# Mutational analysis of a minibinder against Importin-8

The target was the Importin N-terminal domain of human Importin-8.

Target sequence: AENELNQSYKIINFAPSLLRIIVSDHVEFPVRQAAAIYLKNMVTQYWPDREPPPGEAIFPFNIHENDRQQIRDNIVEGIIR

Starting binder sequence: MDEALERIVELAREYKRRRGINYSREEARSIAKIAVEIYAVPYGVESLEEAARLFRRQFRRLLRVVEQ

In silico complex, binder last:
């Protein structure tokens, strides 16, 4: 069975939840940084419409369009907060 | 990228200073770099220098909204 953290990226609204952490003044810097790094890794791996390597199954998940829009709208704000 | 990133850091630190928050340069740089790296992917910008420049432009616009 897969690690529950490794599957969190599949949950709709998880990326927006990470963004809320990143932008929250009441959250300590180490926690905000961890959320930002997780979001970066998630976006880097699952945003592109990737072709699987030859002979491999296609990727089972890309970031949902609604979550993509929230990331675009809010990532700049994370610096502000 | 380094020049554009430092402008973003300066803006972020100024915003926090206005709110009475001491935001270290290293912490601000760390978050700003990660945010620019995230920003580059959705907008299809392969140059991180270009991504940082565009990010900074949008950041200045958002500062007006947040300050209201």
């Amino acid at each position: 069975a897969e690690n529950e953290l490794n599957q969190s990226y599949k949950i709709i609204n998880f990326a927006p939840s990470l963004l809320r952490i990143i932008v929250s003044d009441h959250v300590e810097f180490p926690v905000r940084q961890a959320a930002a790094i997780y979001l970066k890794n998630m976006v880097t791996q699952y945003w592109p419409d990737r072709e699987p390597p030859p002979g491999e199954a296609i990727f089972p998940f890309n970031i949902h369009e609604n979550d993509r829009q929230q990331i675009r709208d809010n990532i700049v704000e994370g610096i502000i907060r | 990228m380094d020049e554009a990133l430092e402008r973003i850091v300066e803006l972020a630190r100024e915003y926090k200073r206005r709110r009475g928050i001491n935001y270290s340069r290293e912490e601000a740089r760390s978050i700003a770099k990660i945010a620019v790296e995230i920003y580059a992917v959705p907008y299809g910008v392969e140059s991180l220098e270009e991504a940082a420049r565009l990010f900074r432009r949008q950041f200045r616009r958002l500062l007006r909204v947040v300050e209201q």

All structures and mutation effects described here were computed predictions rather than measurements.

## 1. Tyr43Trp

The binder mutation Tyr43Trp was computed to be probably unfavorable, and the starting design remained the current lead. Tyr43, on the second helix, had rested against target Arg72. The tryptophan could not be placed reliably, so the contacts offered no explanation.

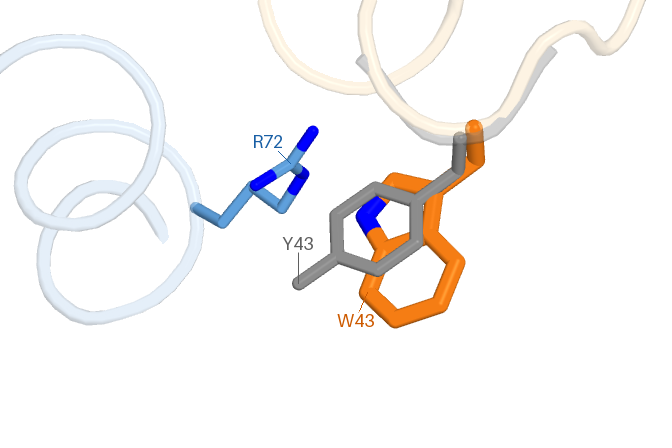
Tyr43Trp beside target Arg72, with the old side chain in gray, the new one in orange and target residues in blue. These views use one predicted model apiece and draw its polar contacts as dashes; the text goes by what most predictions agree on, which may be fewer bonds.

## 2. Pro42Ala

Pro42Ala was predicted to bind more tightly and became the current lead. Proline had touched target Val43, Trp47 and Arg72, whereas alanine kept only Trp47. The benefit may therefore have come from the backbone, since proline lacks the amide hydrogen needed for regular helical bonding.

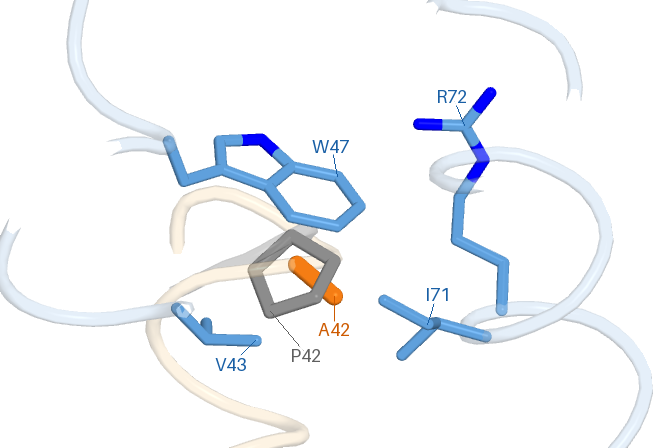
Pro42Ala with target Val43, Trp47, Ile71 and Arg72.

## 3. Ala12Tyr/Tyr23Arg/Ser30Val

Ala12Tyr/Tyr23Arg/Ser30Val left predicted binding essentially unchanged and was not retained. Binder Tyr12 settled against target Ile79, and binder Arg23 formed a salt bridge with target Asp25 but approached the like-charged Arg32. Valine kept the serine's contact with target Phe29 but could not reproduce its hydrogen bond to Gln33. Gains and losses may have cancelled.

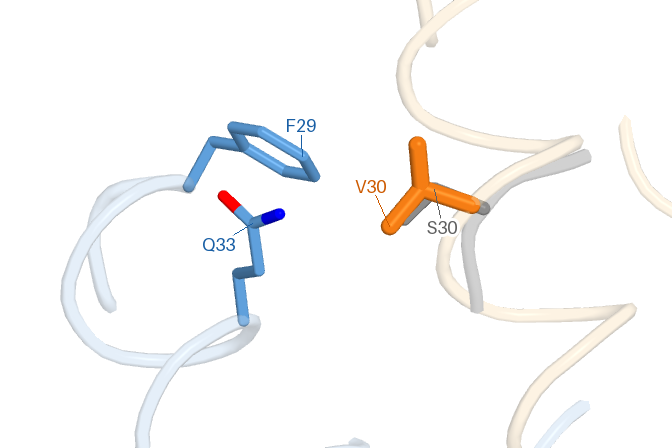
Ser30Val with target Phe29 and Gln33.

## 4. Ser30Arg/Tyr43Phe/Phe59Leu

The predicted effect of Ser30Arg/Tyr43Phe/Phe59Leu was positive, and all three mutations were carried forward. Arginine stayed against target Phe29 and phenylalanine against target Arg72, although hydrogen bonds to target Gln33 and the Arg72 backbone disappeared. On the third helix, the smaller Leu59 still covered target Val76, Ile79 and Ile80. Binder Arg19 also gained hydrogen bonds to the target backbone at Ile80 and Arg81. This trial alone could not apportion the credit.

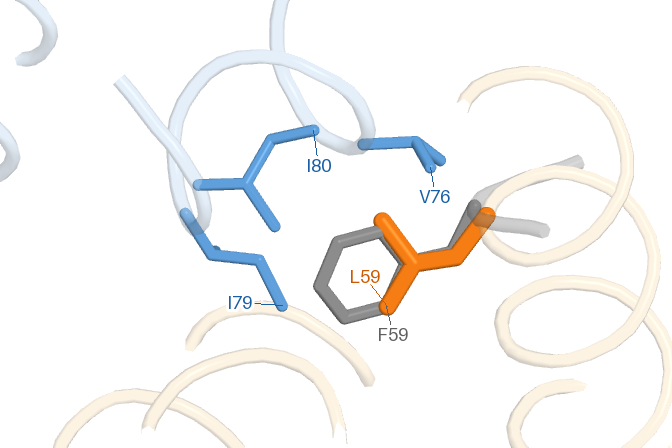
Phe59Leu with target Val76, Ile79 and Ile80.

## 5. Phe55Val

Phe55Val was expected to be a weaker binder and was discarded. The phenylalanine, on the third helix, had spanned target Ile75, Val76 and Ile79, while valine reached only Val76. This hydrophobic patch apparently needed a larger side chain to cover it.

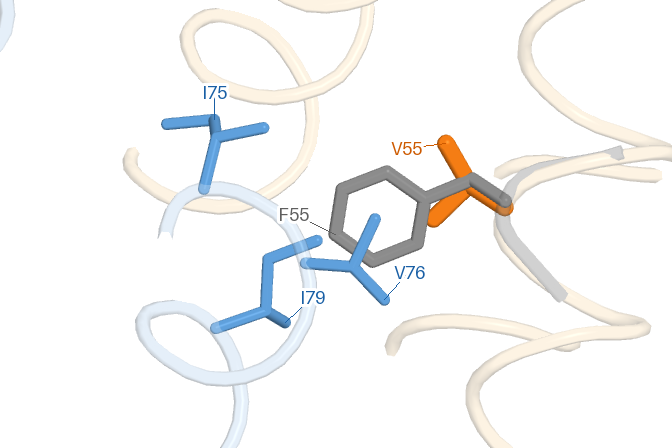
Phe55Val with target Ile75, Val76 and Ile79.

## 6. Ala12Met/Ile31Ser/Ile38Leu

By the model, Ala12Met/Ile31Ser/Ile38Leu was far less likely to bind than the current lead. Methionine reached target Ile80, and leucine added target Val43 and Ile79 to the isoleucine's contacts. Serine, however, exchanged nonpolar contact with target Phe29 for a hydrogen bond to Gln33, and binder Lys16 lost its salt bridge to target Asp25. Either loss could have contributed, but no mutation was isolated.

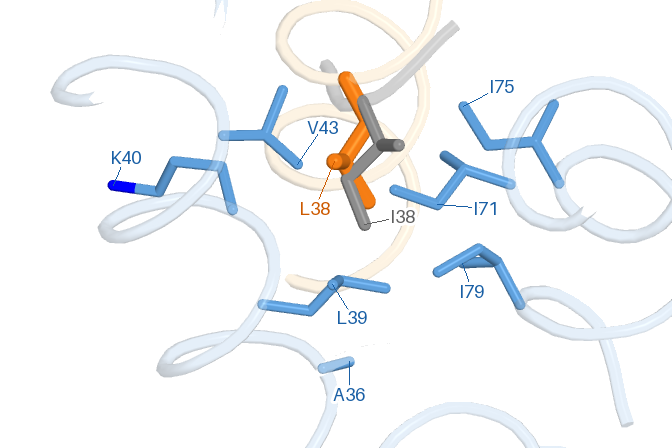
Ile38Leu with target Ala36, Leu39, Lys40, Val43, Ile71, Ile75 and Ile79.

## 7. Tyr15Met

Tyr15Met was computed to be favorable and joined the current lead. Both side chains lay against target Ile80 from the first helix, and binder Arg19 actually lost some interactions, so the contacts did not explain the gain. Flexible methionine may have fitted the branched isoleucine better than a rigid ring did.

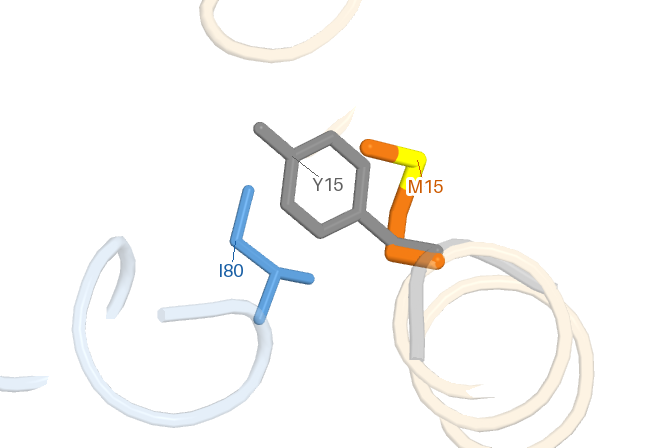
Tyr15Met with target Ile80.

## 8. Ile38Ala

Ile38Ala was predicted to bind much more weakly and was rejected. From the second helix, isoleucine had touched target Leu39, Lys40 and Ile75, but alanine retained only Lys40. Shortening the side chain probably left unfilled hydrophobic space between the target helices.

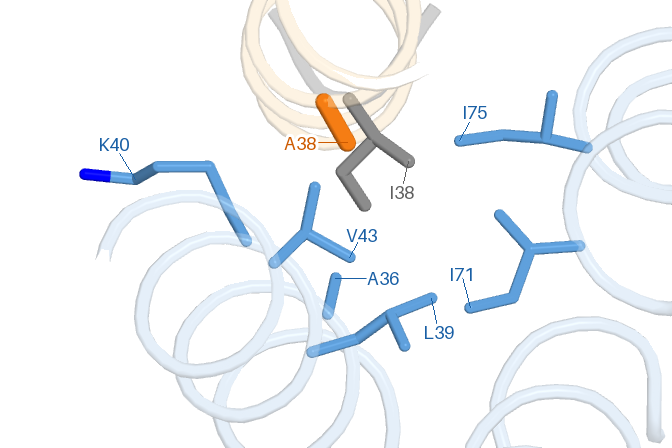
Ile38Ala with target Ala36, Leu39, Lys40, Val43, Ile71 and Ile75.

## 9. Met15Tyr/Ile31Met/Gln58Glu

For Met15Tyr/Ile31Met/Gln58Glu, the predicted effect was strongly negative, and the current lead stood. Binder Met31 extended beyond target Ile22 and Phe29 to Arg32, Gln33 and Ala36, while tyrosine and glutamate kept the contacts with target Ile80 and Val76, respectively. Binder Arg19 lost its salt bridge to target Asp25. Reversing the mutation of trial 7 plausibly accounted for part of the decline.

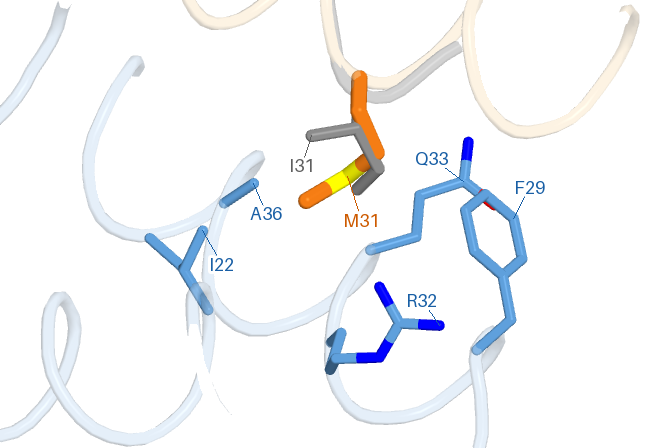
Ile31Met with target Ile22, Phe29, Arg32, Gln33 and Ala36.

## 10. Val41Met

Val41Met made the design less likely to bind, by the model, and was dropped. Valine had met target Val43 and Trp47, whereas methionine kept Val43 but exchanged Trp47 for Thr44. Binder Arg19 also lost its pairing with target Asp25. The compact valine seemed better suited to lie beside the target's indole ring.

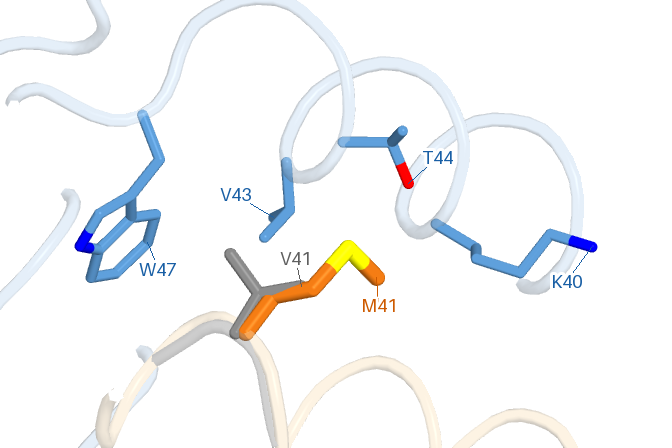
Val41Met with target Lys40, Val43, Thr44 and Trp47.

## 11. Met15Tyr/Arg30Ser/Phe43His

Met15Tyr/Arg30Ser/Phe43His was expected to be a weaker binder than the current lead. Serine restored the hydrogen bond to target Gln33, and the three positions still touched target Ile80, Phe29 and Arg72, respectively. However, the salt bridge from binder Arg19 to target Asp25 disappeared. Giving up Met15 probably contributed, leaving the roles of serine and histidine unresolved.

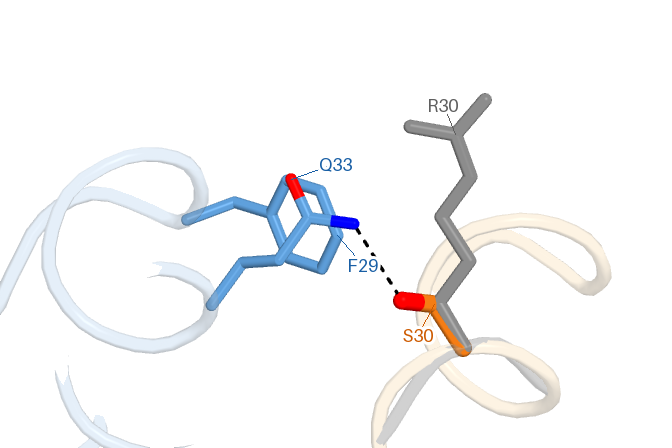
Arg30Ser with target Phe29 and Gln33.

## 12. Ala42Thr

Ala42Thr was computed to be roughly neutral, so alanine stayed. Threonine preserved the contact with target Trp47 and added one with Val43, along with a backbone hydrogen bond to target Arg72. Its lower helix propensity may have offset these additions.

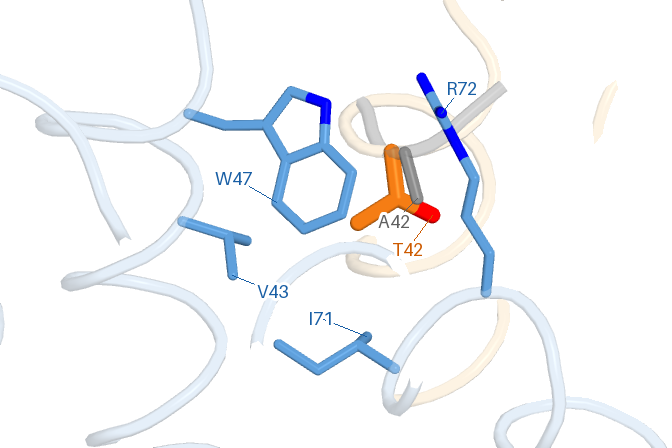
Ala42Thr with target Val43, Trp47, Ile71 and Arg72.

## 13. Val41Trp

Much weaker binding was predicted for Val41Trp, which was not kept. Tryptophan touched target Val43, Thr44 and Arg50 but, like methionine, gave up target Trp47. Together, the two substitutions suggested that bulky side chains could not occupy the valine's place.

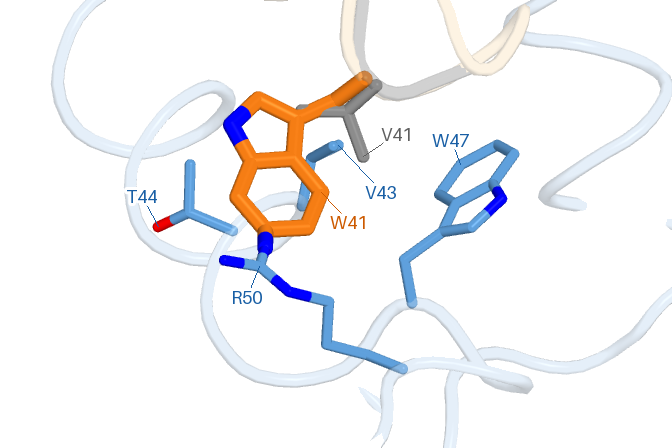
Val41Trp with target Val43, Thr44, Trp47 and Arg50.

## 14. Leu59Phe

The reversion Leu59Phe was computed to be highly unfavorable, and leucine remained. Both residues touched target Val76 and Ile80, but with phenylalanine, binder Met15 lost target Ile80 and binder Leu62 lost target Val76. The ring may have crowded its neighbors, which suggested that leucine had contributed to the gain in trial 4.

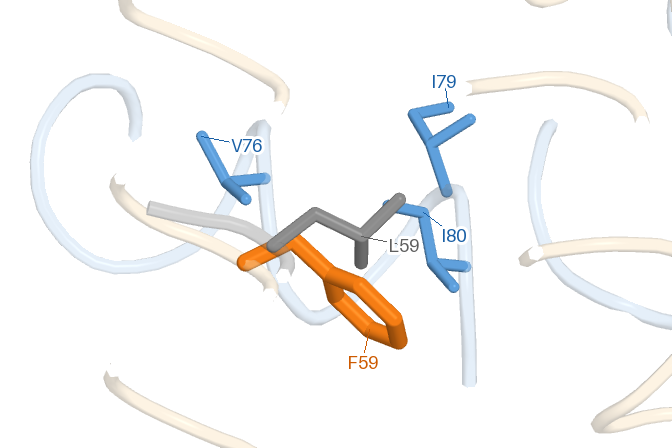
Leu59Phe with target Val76, Ile79 and Ile80.

## 15. Phe43Glu

Phe43Glu had a negative predicted effect and was set aside. Phenylalanine had lain against target Arg72, whereas glutamate made only marginal contact and formed no salt bridge despite its complementary charge. This arginine appeared to serve mainly as a packing surface.

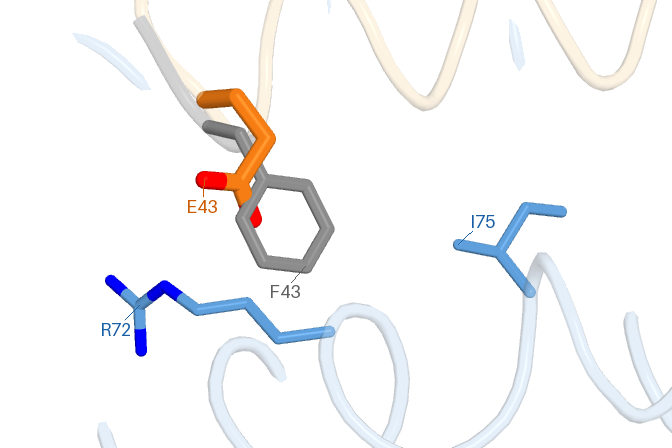
Phe43Glu with target Arg72 and Ile75.

## 16. Ile31Met/Leu54Asn/Gln58Glu

Ile31Met/Leu54Asn/Gln58Glu was predicted to bind more weakly than the current lead. Methionine again reached target Arg32, Gln33 and Ala36, this time leaving Ile22. Binder position 54 had no consistent target contact before or after, and glutamate remained on target Val76. As in trial 9, which shared two mutations, binder Arg19 lost its salt bridge to target Asp25, a possible common cause.

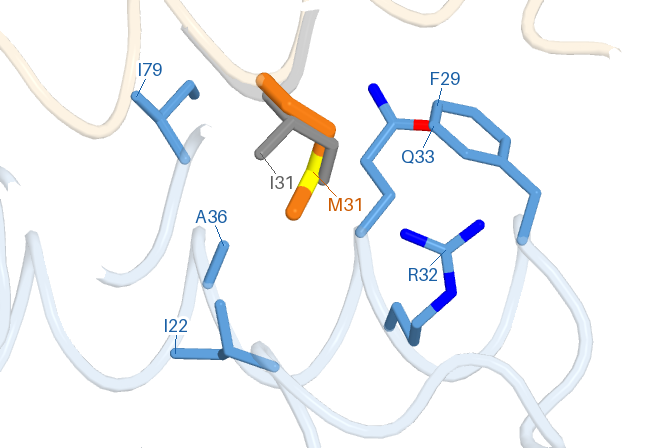
Ile31Met with target Ile22, Phe29, Arg32, Gln33, Ala36 and Ile79.

## 17. Glu27Trp/Ala42Met/Leu62Met

Glu27Trp/Ala42Met/Leu62Met was expected to be a much weaker binder and was not adopted. Tryptophan added target Pro30 and Gln33, binder Met42 added target Ile71, Arg72 and Ile75, and binder Met62 kept target Val76 and Glu77. Meanwhile, binder Ala12, Lys16 and Arg30 lost packing against target Ile79, Asp25 and Phe29, respectively. The added bulk may have shifted the binder out of its fit.

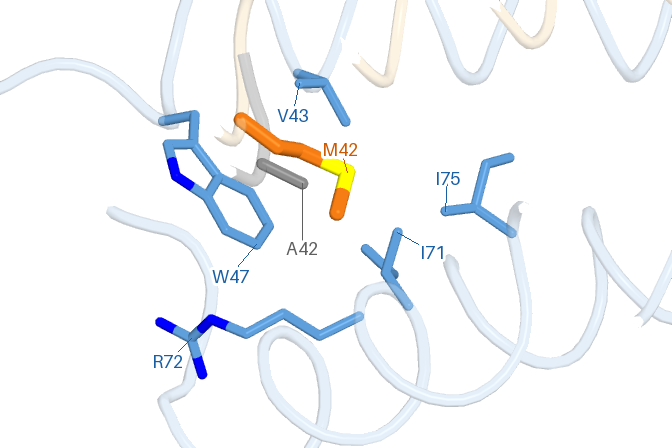
Ala42Met with target Val43, Trp47, Ile71, Arg72 and Ile75.

## Final design and target preferences

The best design was the one from trial 7. It carried Tyr15Met/Ser30Arg/Pro42Ala/Tyr43Phe/Phe59Leu and was predicted to bind far more tightly than the start, with a confidently modelled interface.

Final binder sequence: MDEALERIVELAREMKRRRGINYSREEARRIAKIAVEIYAVAFGVESLEEAARLFRRQLRRLLRVVEQ

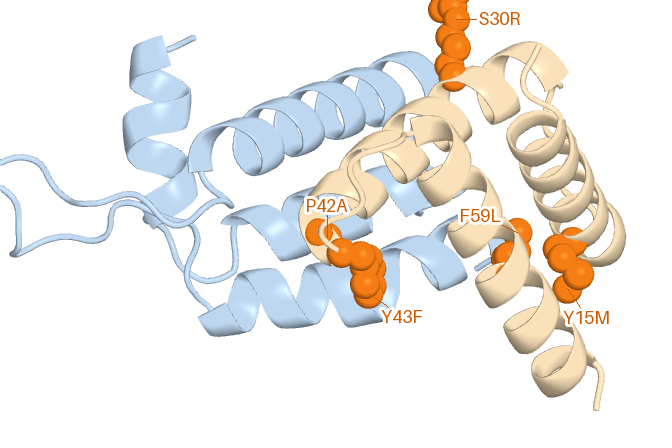
The final complex, with the target in pale blue, the binder in pale orange and side chains that differ from the start as orange spheres.

The predictions favored a closely fitted, largely nonpolar interface. Binder Ile38 needed enough bulk to reach target Leu39 and Ile75, as did binder Phe55 to span target Ile75, Val76 and Ile79. Around target Ile80, binder Met15 and Leu59 were preferred to the original aromatic residues. Beside target Trp47, the predictions favored compact valine at binder position 41 and a small residue, alanine or threonine, at 42. Against target Arg72, phenylalanine at binder position 43 was preferred to glutamate.

The favored design also kept binder Ile31 against target Ile22 and Phe29, and salt bridges from binder Lys16 and Arg19 to target Asp25, although none of these residues was tested alone. The predictions argued against shrinking binder positions 38 or 55, enlarging 41 or 59, or placing proline at 42, and against gaining new contacts at the expense of the existing fit.